Side-chain swaps in an antibody Fv against a Rhizobium CopG family regulator

The surface this Fv covers is mostly helical: a hydrophobic stretch at the target's N-terminus, an acidic turn just beyond it, and the adjoining helix faces. The target is a CopG family transcriptional regulator from Rhizobium. All structures and binding effects here are computed, not measured.

Target sequence: MLQSLISLDDREINLVTDAVQHWCSENKLDIDSVEGRRAITIAVDLVQTNTAPEQLLAELSQQMNQR

Starting Fv: VH: QVQLVQSGAEVKKPGSSVKVSCKASGGTFSFVVIHWVRQAPGQGLEWMGGIFPRLGVADYNQRFKGRVTITADESTSTAYMELSSLRSEDTAVYYCARADGGSENNGTFAYWGQGTLVTVSS VL: DIVMTQTPLSLSVTPGQPASISCRSSQSPDNPGFSKLFHWYLQKPGQSPQLLIYFISNRFSGVPDRFSGSGSGTDFTLKISRVEAEDVGVYYCMQPSELPTTFGQGTKLEIK

Folding the sequences together gives this model.
């Protein structure tokens, strides 16, 4: 978990944290939970595969719901 | 200037717990990993774990078998490391450390606290 | 866990002479998302560790240019072109590419 966050630059960290905080708030989940940690993993992957910032929350929500 | 100031030295009995604080100033506390590293007398450095304060996500060295809990309080820019079930071999200096910035230096230990001596004796 | 092995463990150097410290990792500290995660620290007597070299070869702010780092794969080297009295202490290599983060055993540098 922390290893993935260590590799991000400031822009990427801001994008990931904003998306994950928003998603976890909407779903009434703690970030440090099984689903919160999964959301972080997906958000990091989306940012590192160049998902457009304005699409990040929508893509995160879609992938979280695919389970 | 980034500074990390740790709580003072402690003397503990075996079986008790210790909680060391690390107060950060002059920087981006919430968006960098805060690490905990210990050094037994005359020994090398051993990573204990770390936390990303904004997300509250912590990872630990499994060597400690769940005896370590790392937390952070964004409102006071303070991280905490609690070590439970203390043994005499836990006598060490405990350091907090963090990166210089969020980007290309994330993963470096650019700034270190002054260290906190924890002595565990009967 | 990635094991970091330093050689030598102890080094005694006349002021003005060069010094070289090697570190070997049990596997490459490269990570697909961020390669070159390998750093050097100095712990002077009675002090906290301080960052010297990050990403194999970059000197941290305030580090004199007599310090240089190099390496690739699993073999890394810290060099001091001319040792000075303030260079005494214990030198550690470190990898943060895989958790747990691990350090070498340390190399104690002393002045003859």
């Amino acid at each position: 978990m922390l290893q993935s966050l260590i590799s991000l630059d400031d822009r990427e960290i801001n994008l990931v944290t904003d998306a994950v905080q928003h998603w976890c708030s909407e779903n009434k989940l703690d970030i440090d939970s099984v689903e919160g940690r999964r959301a972080i993993t997906i958000a990091v992957d989306l940012v590192q595969t160049n998902t457009a910032p304005e699409q990040l929350l929508a893509e995160l929500s879609q992938q979280m719901n695919q389970r | 200037q980034v500074q990390l100031v740790q709580s003072g030295a402690e003397v503990k009995k075996p079986g008790s717990s210790v909680k060391v604080s690390c107060k950060a100033s002059g920087g981006t506390f919430s968006f960098v990993v805060i690490h905990w590293v210990r050094q037994a007398p005359g020994q090398g450095l051993e990573w204990m774990g770390g936390i990303f304060p904004r997300l509250g996500v912590a990872d630990y060295n499994q060597r400690f078998k769940g005896r370590v809990t790392i937390t952070a309080d964004e409102s006071t820019s303070t991280a905490y490391m609690e070590l439970s079930s203390l043994r005499s071999e836990d006598t060490a200096v405990y350091y907090c450390a963090r990166a210089d910035g969020g980007s290309e230096n994330n993963g470096t230990f650019a700034y270190w606290g002054q260290g906190t001596l924890v002595t565990v004796s009967s | 866990d990635i094991v970091m092995t330093q050689t030598p463990l102890s080094l005694s150097v006349t002021p003005g002479q060069p010094a070289s410290i090697s570190c070997r990792s049990s596997q490459s500290p490269d990570n697909p998302g961020f390669s070159k995660l390998f750093h050097w620290y100095l712990q002077k007597p009675g002090q906290s560790p301080q960052l010297l070299i990050y990403f194999i070869s970059n000197r941290f702010s305030g580090v004199p240019d007599r310090f240089s780092g190099s390496g690739s794969g699993t073999d890394f080297t810290l060099k001091i072109s001319r040792v000075e009295a303030e260079d005494v202490g214990v030198y550690y290599c470190m990898q943060p590419s895989e958790l747990p983060t691990t350090f070498g055993q340390g190399t104690k540098l002393e002045i003859k």

Binder residues carry H: or L: for the heavy or light chain, and unprefixed residues are the target's. Numbering is sequential along each chain, not by an antibody scheme.

At the start, CDR-H2 lies across Met1, Leu2, Leu5, Ile13 and Thr17, with CDR-H1 alongside. CDR-H3 reaches Ile6, Asp9 and Asp10, and the light chain gathers around Gln3. Each trial is made on the working design, the best so far, and compared with it.

1. With L:N31I and L:S97K, the predicted binding outlook is neutral. L:Asn31 in CDR-L1 only grazes Gln3, and isoleucine finds no lasting contact. Position L:97 in CDR-L3 hydrogen-bonds to Gln3 through its backbone, which lysine also does. Neither swap is kept.

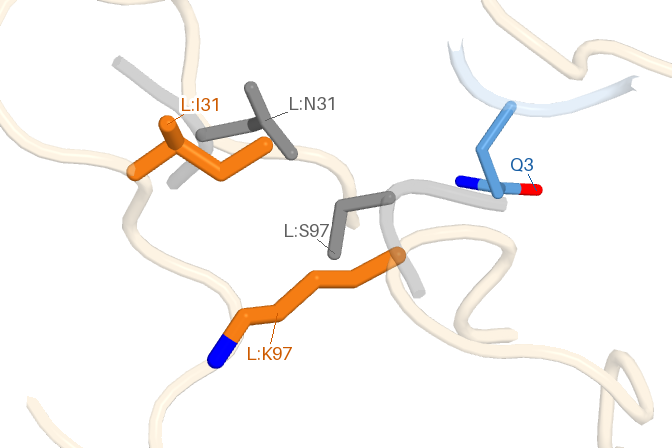
L:S97K and L:N31I beside Gln3, with old side chains gray, new ones orange and target residues blue. In every panel, a dashed line is a polar contact in that particular model; the description keeps to bonds found in a majority of the models.

2. Once H:F52W and L:E98Y are introduced, the modelled interaction weakens. H:Phe52 in CDR-H2 rests against Leu5, Ile13 and Thr17, while L:Glu98 in CDR-L3 brushes Gln3. The variant cannot be placed reliably, so crowding by the larger indole is only a guess. Both swaps are dropped.

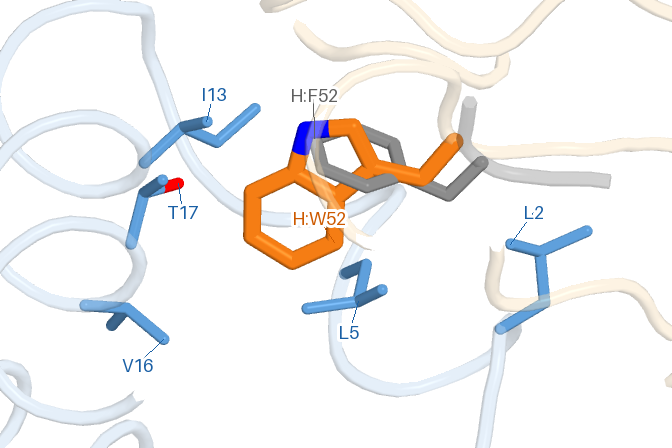
H:F52W among Leu2, Leu5, Ile13, Val16 and Thr17.

3. Per the model, H:F52I with H:S103K moves binding downward. H:Ile52 gains Leu2 but gives up Thr17. In CDR-H3, H:Ser103 touches Asp9 and makes a backbone hydrogen bond to Asp10; lysine holds neither, despite its complementary charge. Either loss could matter, and the working design stands.

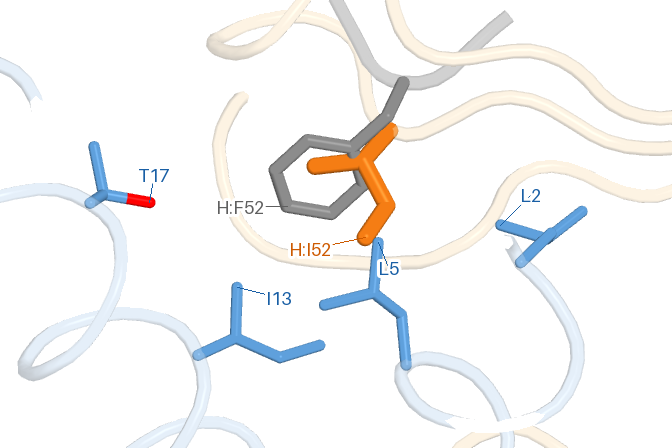
H:F52I with Leu2, Leu5, Ile13 and Thr17.

4. Under H:V57Y, interaction with the target is predicted to be disfavoured. H:Val57 in CDR-H2 sits against Met1 and Leu2, whereas tyrosine contacts Met1 and Leu5 and hydrogen-bonds to Thr41. Contacts with Ile6 appear elsewhere, but H:Leu55 leaves Leu5 and H:Gly102 loses its backbone bond to Asp10. The larger ring seems to shift the whole fit, and valine stays.

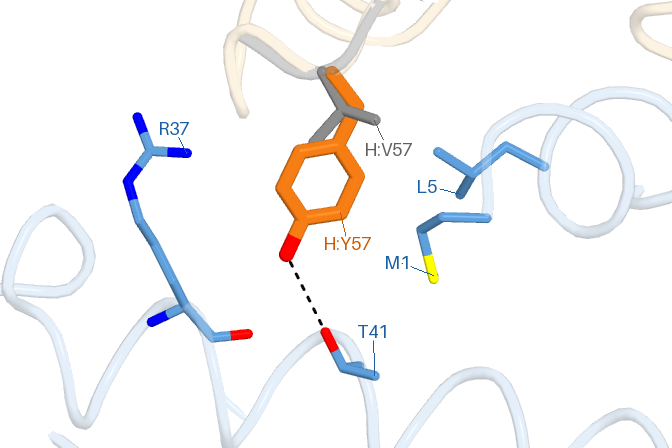
H:V57Y near Met1, Leu5, Arg37 and Thr41, with the old binder laid onto the new pose.

5. Predicted affinity for H:V33I is improved. This CDR-H1 position contacts Leu2 before and after, while H:Leu55 loses Leu5 and H:Asn106 loses Ile6. The extra carbon may fill space beside Leu2, but the contacts alone do not explain the gain. The swap enters the working design.

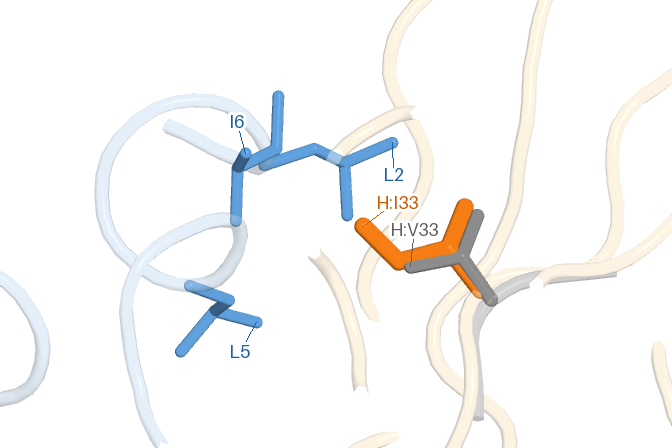
H:V33I beside Leu2, Leu5 and Ile6.

6. For H:V57E, the computed outlook is strongly negative. The valine now lies against Met1 and Asp32, and the glutamate variant has no dependable pose. A carboxylate here would probably be partly buried and repelled by Asp32. Valine is retained.

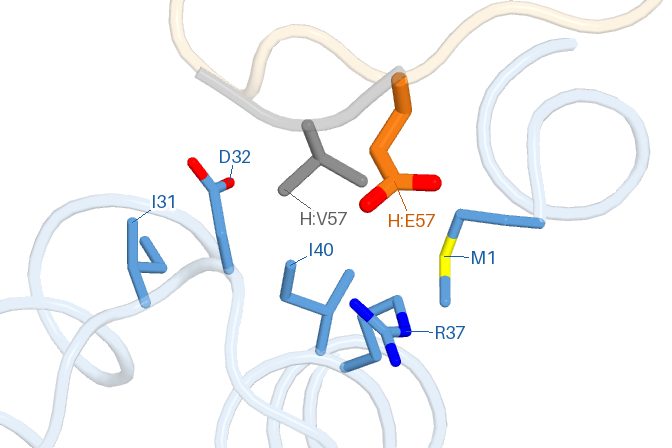
H:V57E with Met1, Ile31, Asp32, Arg37 and Ile40.

7. Once H:I33K and L:F34H go in, the predicted interaction weakens sharply. H:Ile33 covers Leu2, and L:Phe34 in CDR-L1 leans on Gln3; where their replacements sit is uncertain. Burying a charge against leucine is a plausible cause, although the histidine may contribute. Neither is carried forward.

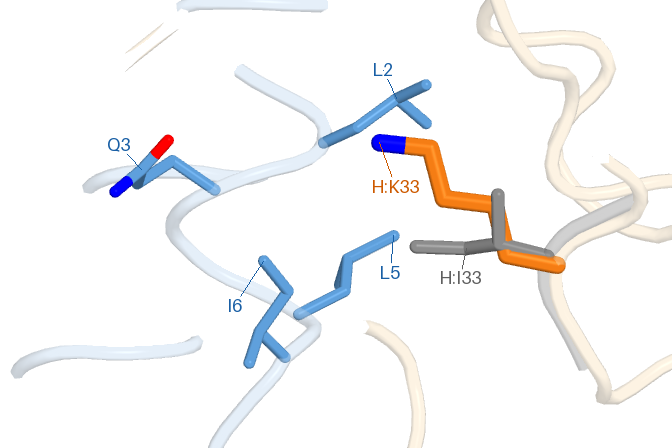
H:I33K near Leu2, Gln3, Leu5 and Ile6, with the variant laid onto the earlier design's pose.

8. In the model, L:F34L with L:L37F moves binding upward. Within CDR-L1, L:Leu34 only skims the target, while L:Phe37 settles against Ile6, which the old leucine scarcely reaches. L:Pro96 and H:Asn106 also close on Ile6 and H:Ser103 meets Asp9, though L:Ser97 loses its bond to Gln3. Better burial of Ile6 likely explains the result, and both swaps join the working design.

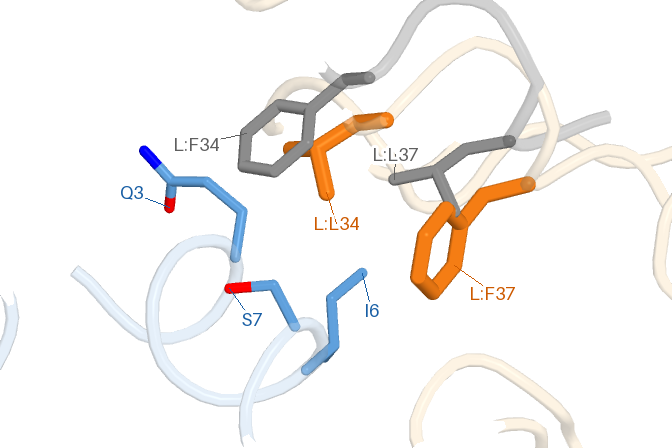
L:F34L and L:L37F around Gln3, Ile6 and Ser7.

9. Under H:D59F, binding is expected to be heavily disfavoured. H:Asp59 in CDR-H2 hydrogen-bonds to the backbone of Met1 and Leu2 and forms a salt bridge with Arg37. A phenyl ring can do neither, which probably explains why no reliable pose emerges. The aspartate stays.

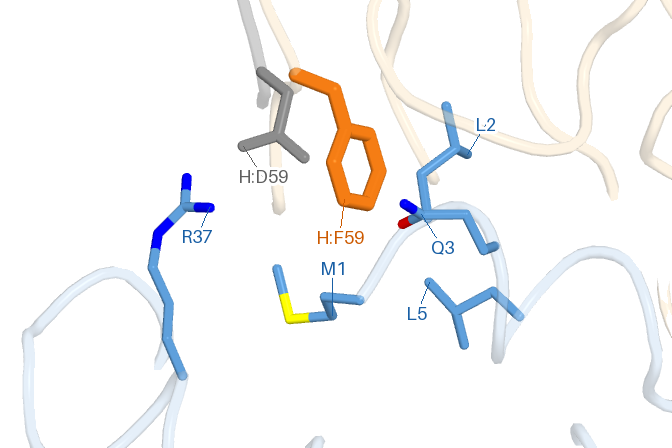
H:D59F with Met1, Leu2, Gln3, Leu5 and Arg37.

10. Modelled affinity for H:V57Y with L:L99Q is severely compromised. Tyrosine leaves Asp32, spreads over Leu2, Leu5, Arg37 and Ile40, and bonds to the Met1 backbone. In CDR-L3, glutamine replaces leucine's packing against Gln3 with hydrogen bonds to Leu2 and Gln3. Meanwhile H:Asp59 loses its bond to Leu2, so the new contacts may displace better ones. Both swaps are discarded.

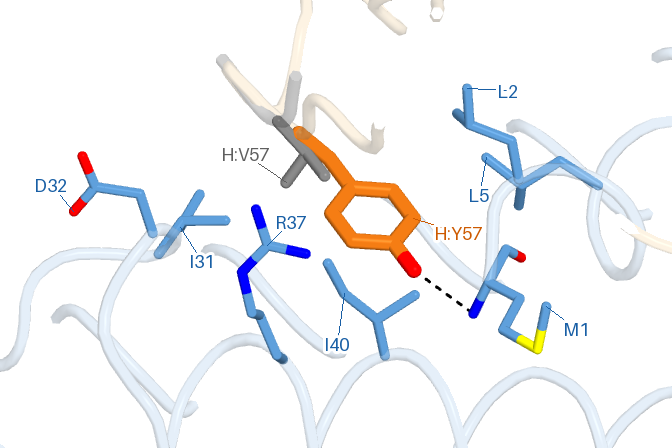
H:V57Y among Met1, Leu2, Leu5, Asp32, Arg37 and Ile40.

11. For H:L55F, the predicted outlook is negative. H:Leu55 in CDR-H2 fits between Thr17, Ile31 and Ile40, and phenylalanine adds Val16 and Val20. However, H:Arg54 comes off Thr17, and hydrogen bonds from H:Ala58 to Arg37 and H:Asp59 to Met1 disappear. The ring may lever its own loop out of position, and leucine remains.

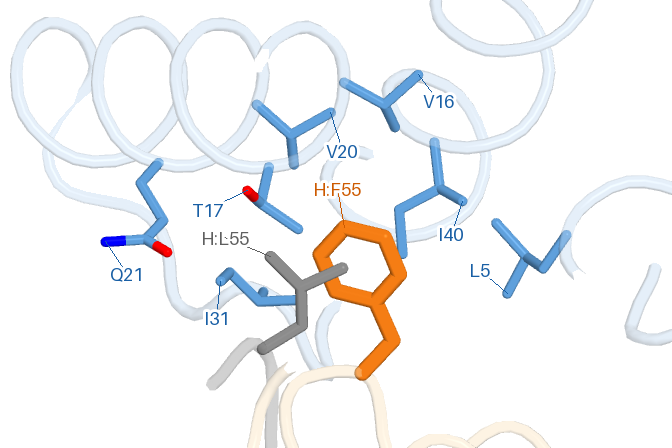
H:L55F with Val16, Thr17, Val20, Ile31 and Ile40.

12. Once H:F31N and H:G101L are introduced, the computed interaction strengthens. In CDR-H1, H:Phe31 lies on Ile13 and Thr17; asparagine keeps Ile13 and hydrogen-bonds to Asp10 and Asn14. In CDR-H3, a glycine that hardly meets Asp10 becomes a leucine against Leu5, Ile6 and Ile13. A few packing contacts lapse elsewhere, but H:Arg54 gains bonds to Asn14 and Gln21 and a salt bridge with Asp18. Each side chain appears to suit its patch, though their contributions cannot be separated. Both enter the working design.

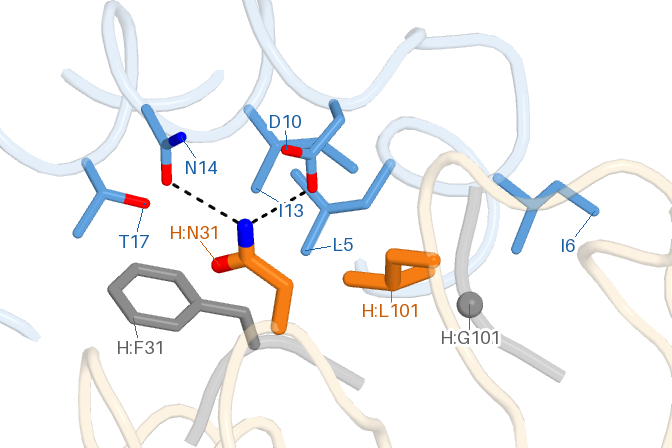
H:F31N and H:G101L with Leu5, Ile6, Asp10, Ile13, Asn14 and Thr17.

13. Per the model, H:G107S moves binding neither up nor down. Serine turns a glancing CDR-H3 contact with Ile6 into a closer one, perhaps adding little because Ile6 is already well covered. Glycine stays.

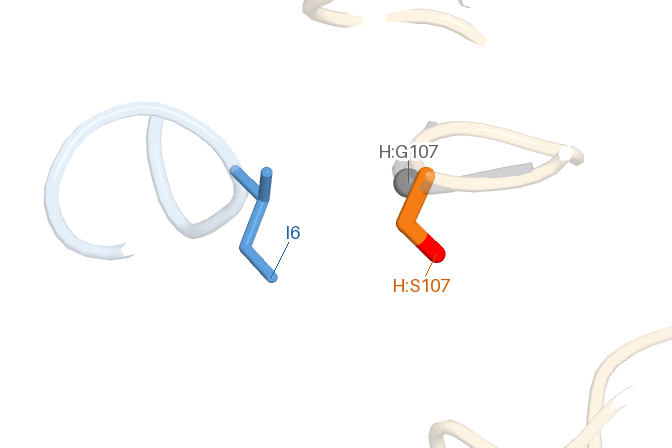
H:G107S beside Ile6.

14. Under L:F37Y, predicted binding is essentially unaffected. The ring still lies on Ile6 and now adds a hydrogen bond to its backbone. That bond may only repay the cost of stripping water from the hydroxyl. The working design keeps phenylalanine.

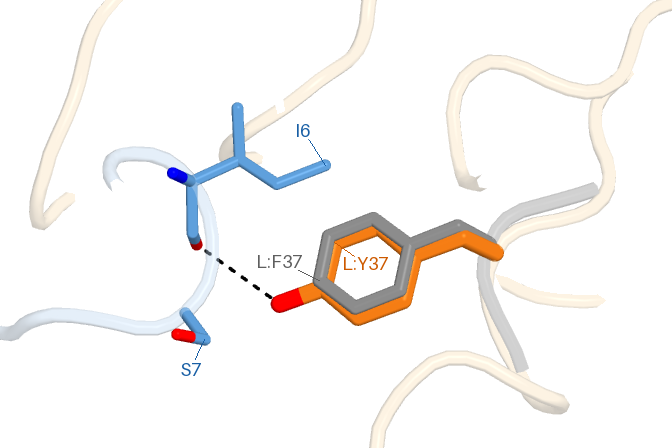
L:F37Y beside Ile6 and Ser7.

15. Expected affinity for H:D59R with H:G102R is badly compromised. Arginine at H:59 removes the carboxylate that holds the N-terminal backbone and would put a positive charge near Arg37. H:Gly102 in CDR-H3 lightly touches Leu8, Asp9, Asp10 and Ile13. With no trustworthy pose, the second arginine's role is unclear, but trial 9 suggests that losing the aspartate could suffice. Neither swap is kept.

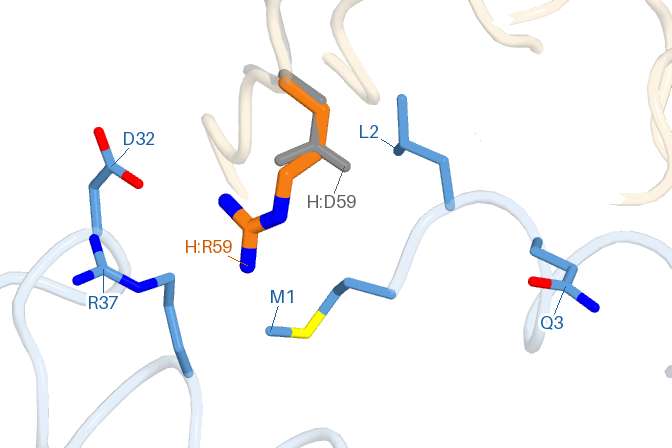
H:D59R with Met1, Leu2, Gln3, Asp32 and Arg37.

16. With H:G102Y and L:S97L, the modelled outlook is negative. Tyrosine packs against Leu8 and Asp9, while L:97 stays at the fringe of Gln3. H:Asn31 loses its bond to Asn14 and H:Arg54 its salt bridge with Asp18, suggesting that added bulk disturbs the polar contacts along that helix. The working design is unchanged.

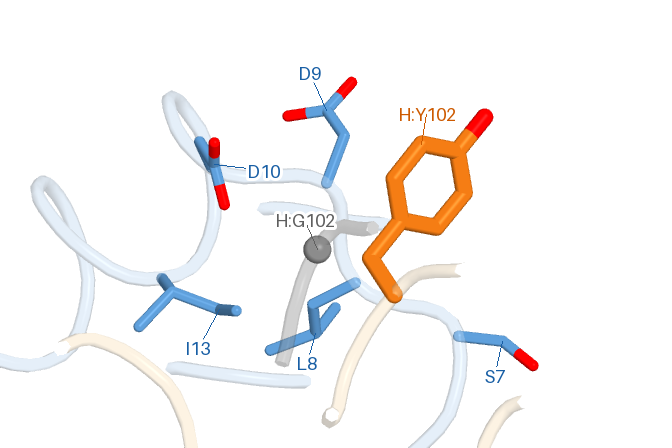
H:G102Y with Ser7, Leu8, Asp9, Asp10 and Ile13.

The best design of the series is that of trial 12, carrying H:F31N, H:V33I, H:G101L, L:F34L and L:L37F. It is predicted to bind far better than the start, and its interface is modelled with confidence.

Final Fv: VH: QVQLVQSGAEVKKPGSSVKVSCKASGGTFSNVIIHWVRQAPGQGLEWMGGIFPRLGVADYNQRFKGRVTITADESTSTAYMELSSLRSEDTAVYYCARADLGSENNGTFAYWGQGTLVTVSS VL: DIVMTQTPLSLSVTPGQPASISCRSSQSPDNPGLSKFFHWYLQKPGQSPQLLIYFISNRFSGVPDRFSGSGSGTDFTLKISRVEAEDVGVYYCMQPSELPTTFGQGTKLEIK

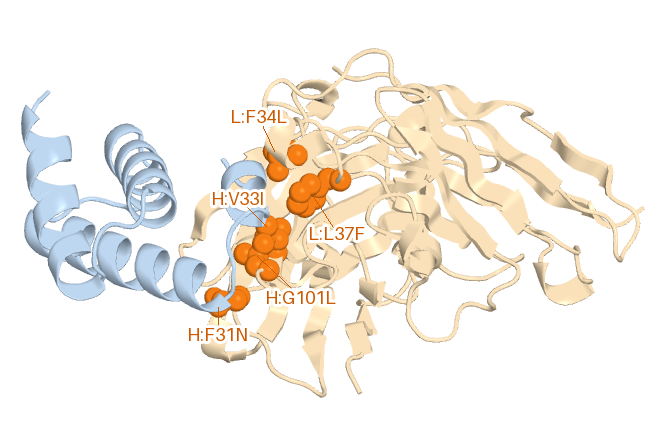
The whole final complex, with the target pale blue, the binder pale orange and side chains that differ from the start as orange spheres.

Against this target, the predictions favour hydrophobic cover for the N-terminal helix: H:Ile33 on Leu2, H:Phe52 on Leu5, H:Leu101 between Leu5, Ile6 and Ile13, and an aromatic ring at L:37 on Ile6, where phenylalanine and tyrosine serve about equally. Around that core they favour matched polar groups, especially H:Asp59 for the N-terminal backbone and Arg37, along with H:Asn31 and H:Arg54 for Asp10, Asn14 and Asp18. The gains involving H:31, H:101, L:34 and L:37 come from paired swaps, so the credit is shared.

Medium aliphatic side chains are preferred at H:55 and H:57, where aromatic rings reach more of the target yet lower predicted binding. The predictions argue against glutamate at H:57 and against replacing H:Asp59. Less directly, from paired swaps, they also discourage lysine at H:33 or H:103, bulk at H:102, and tryptophan or isoleucine at H:52. Any new contact has to be weighed against the hydrogen bonds it costs elsewhere.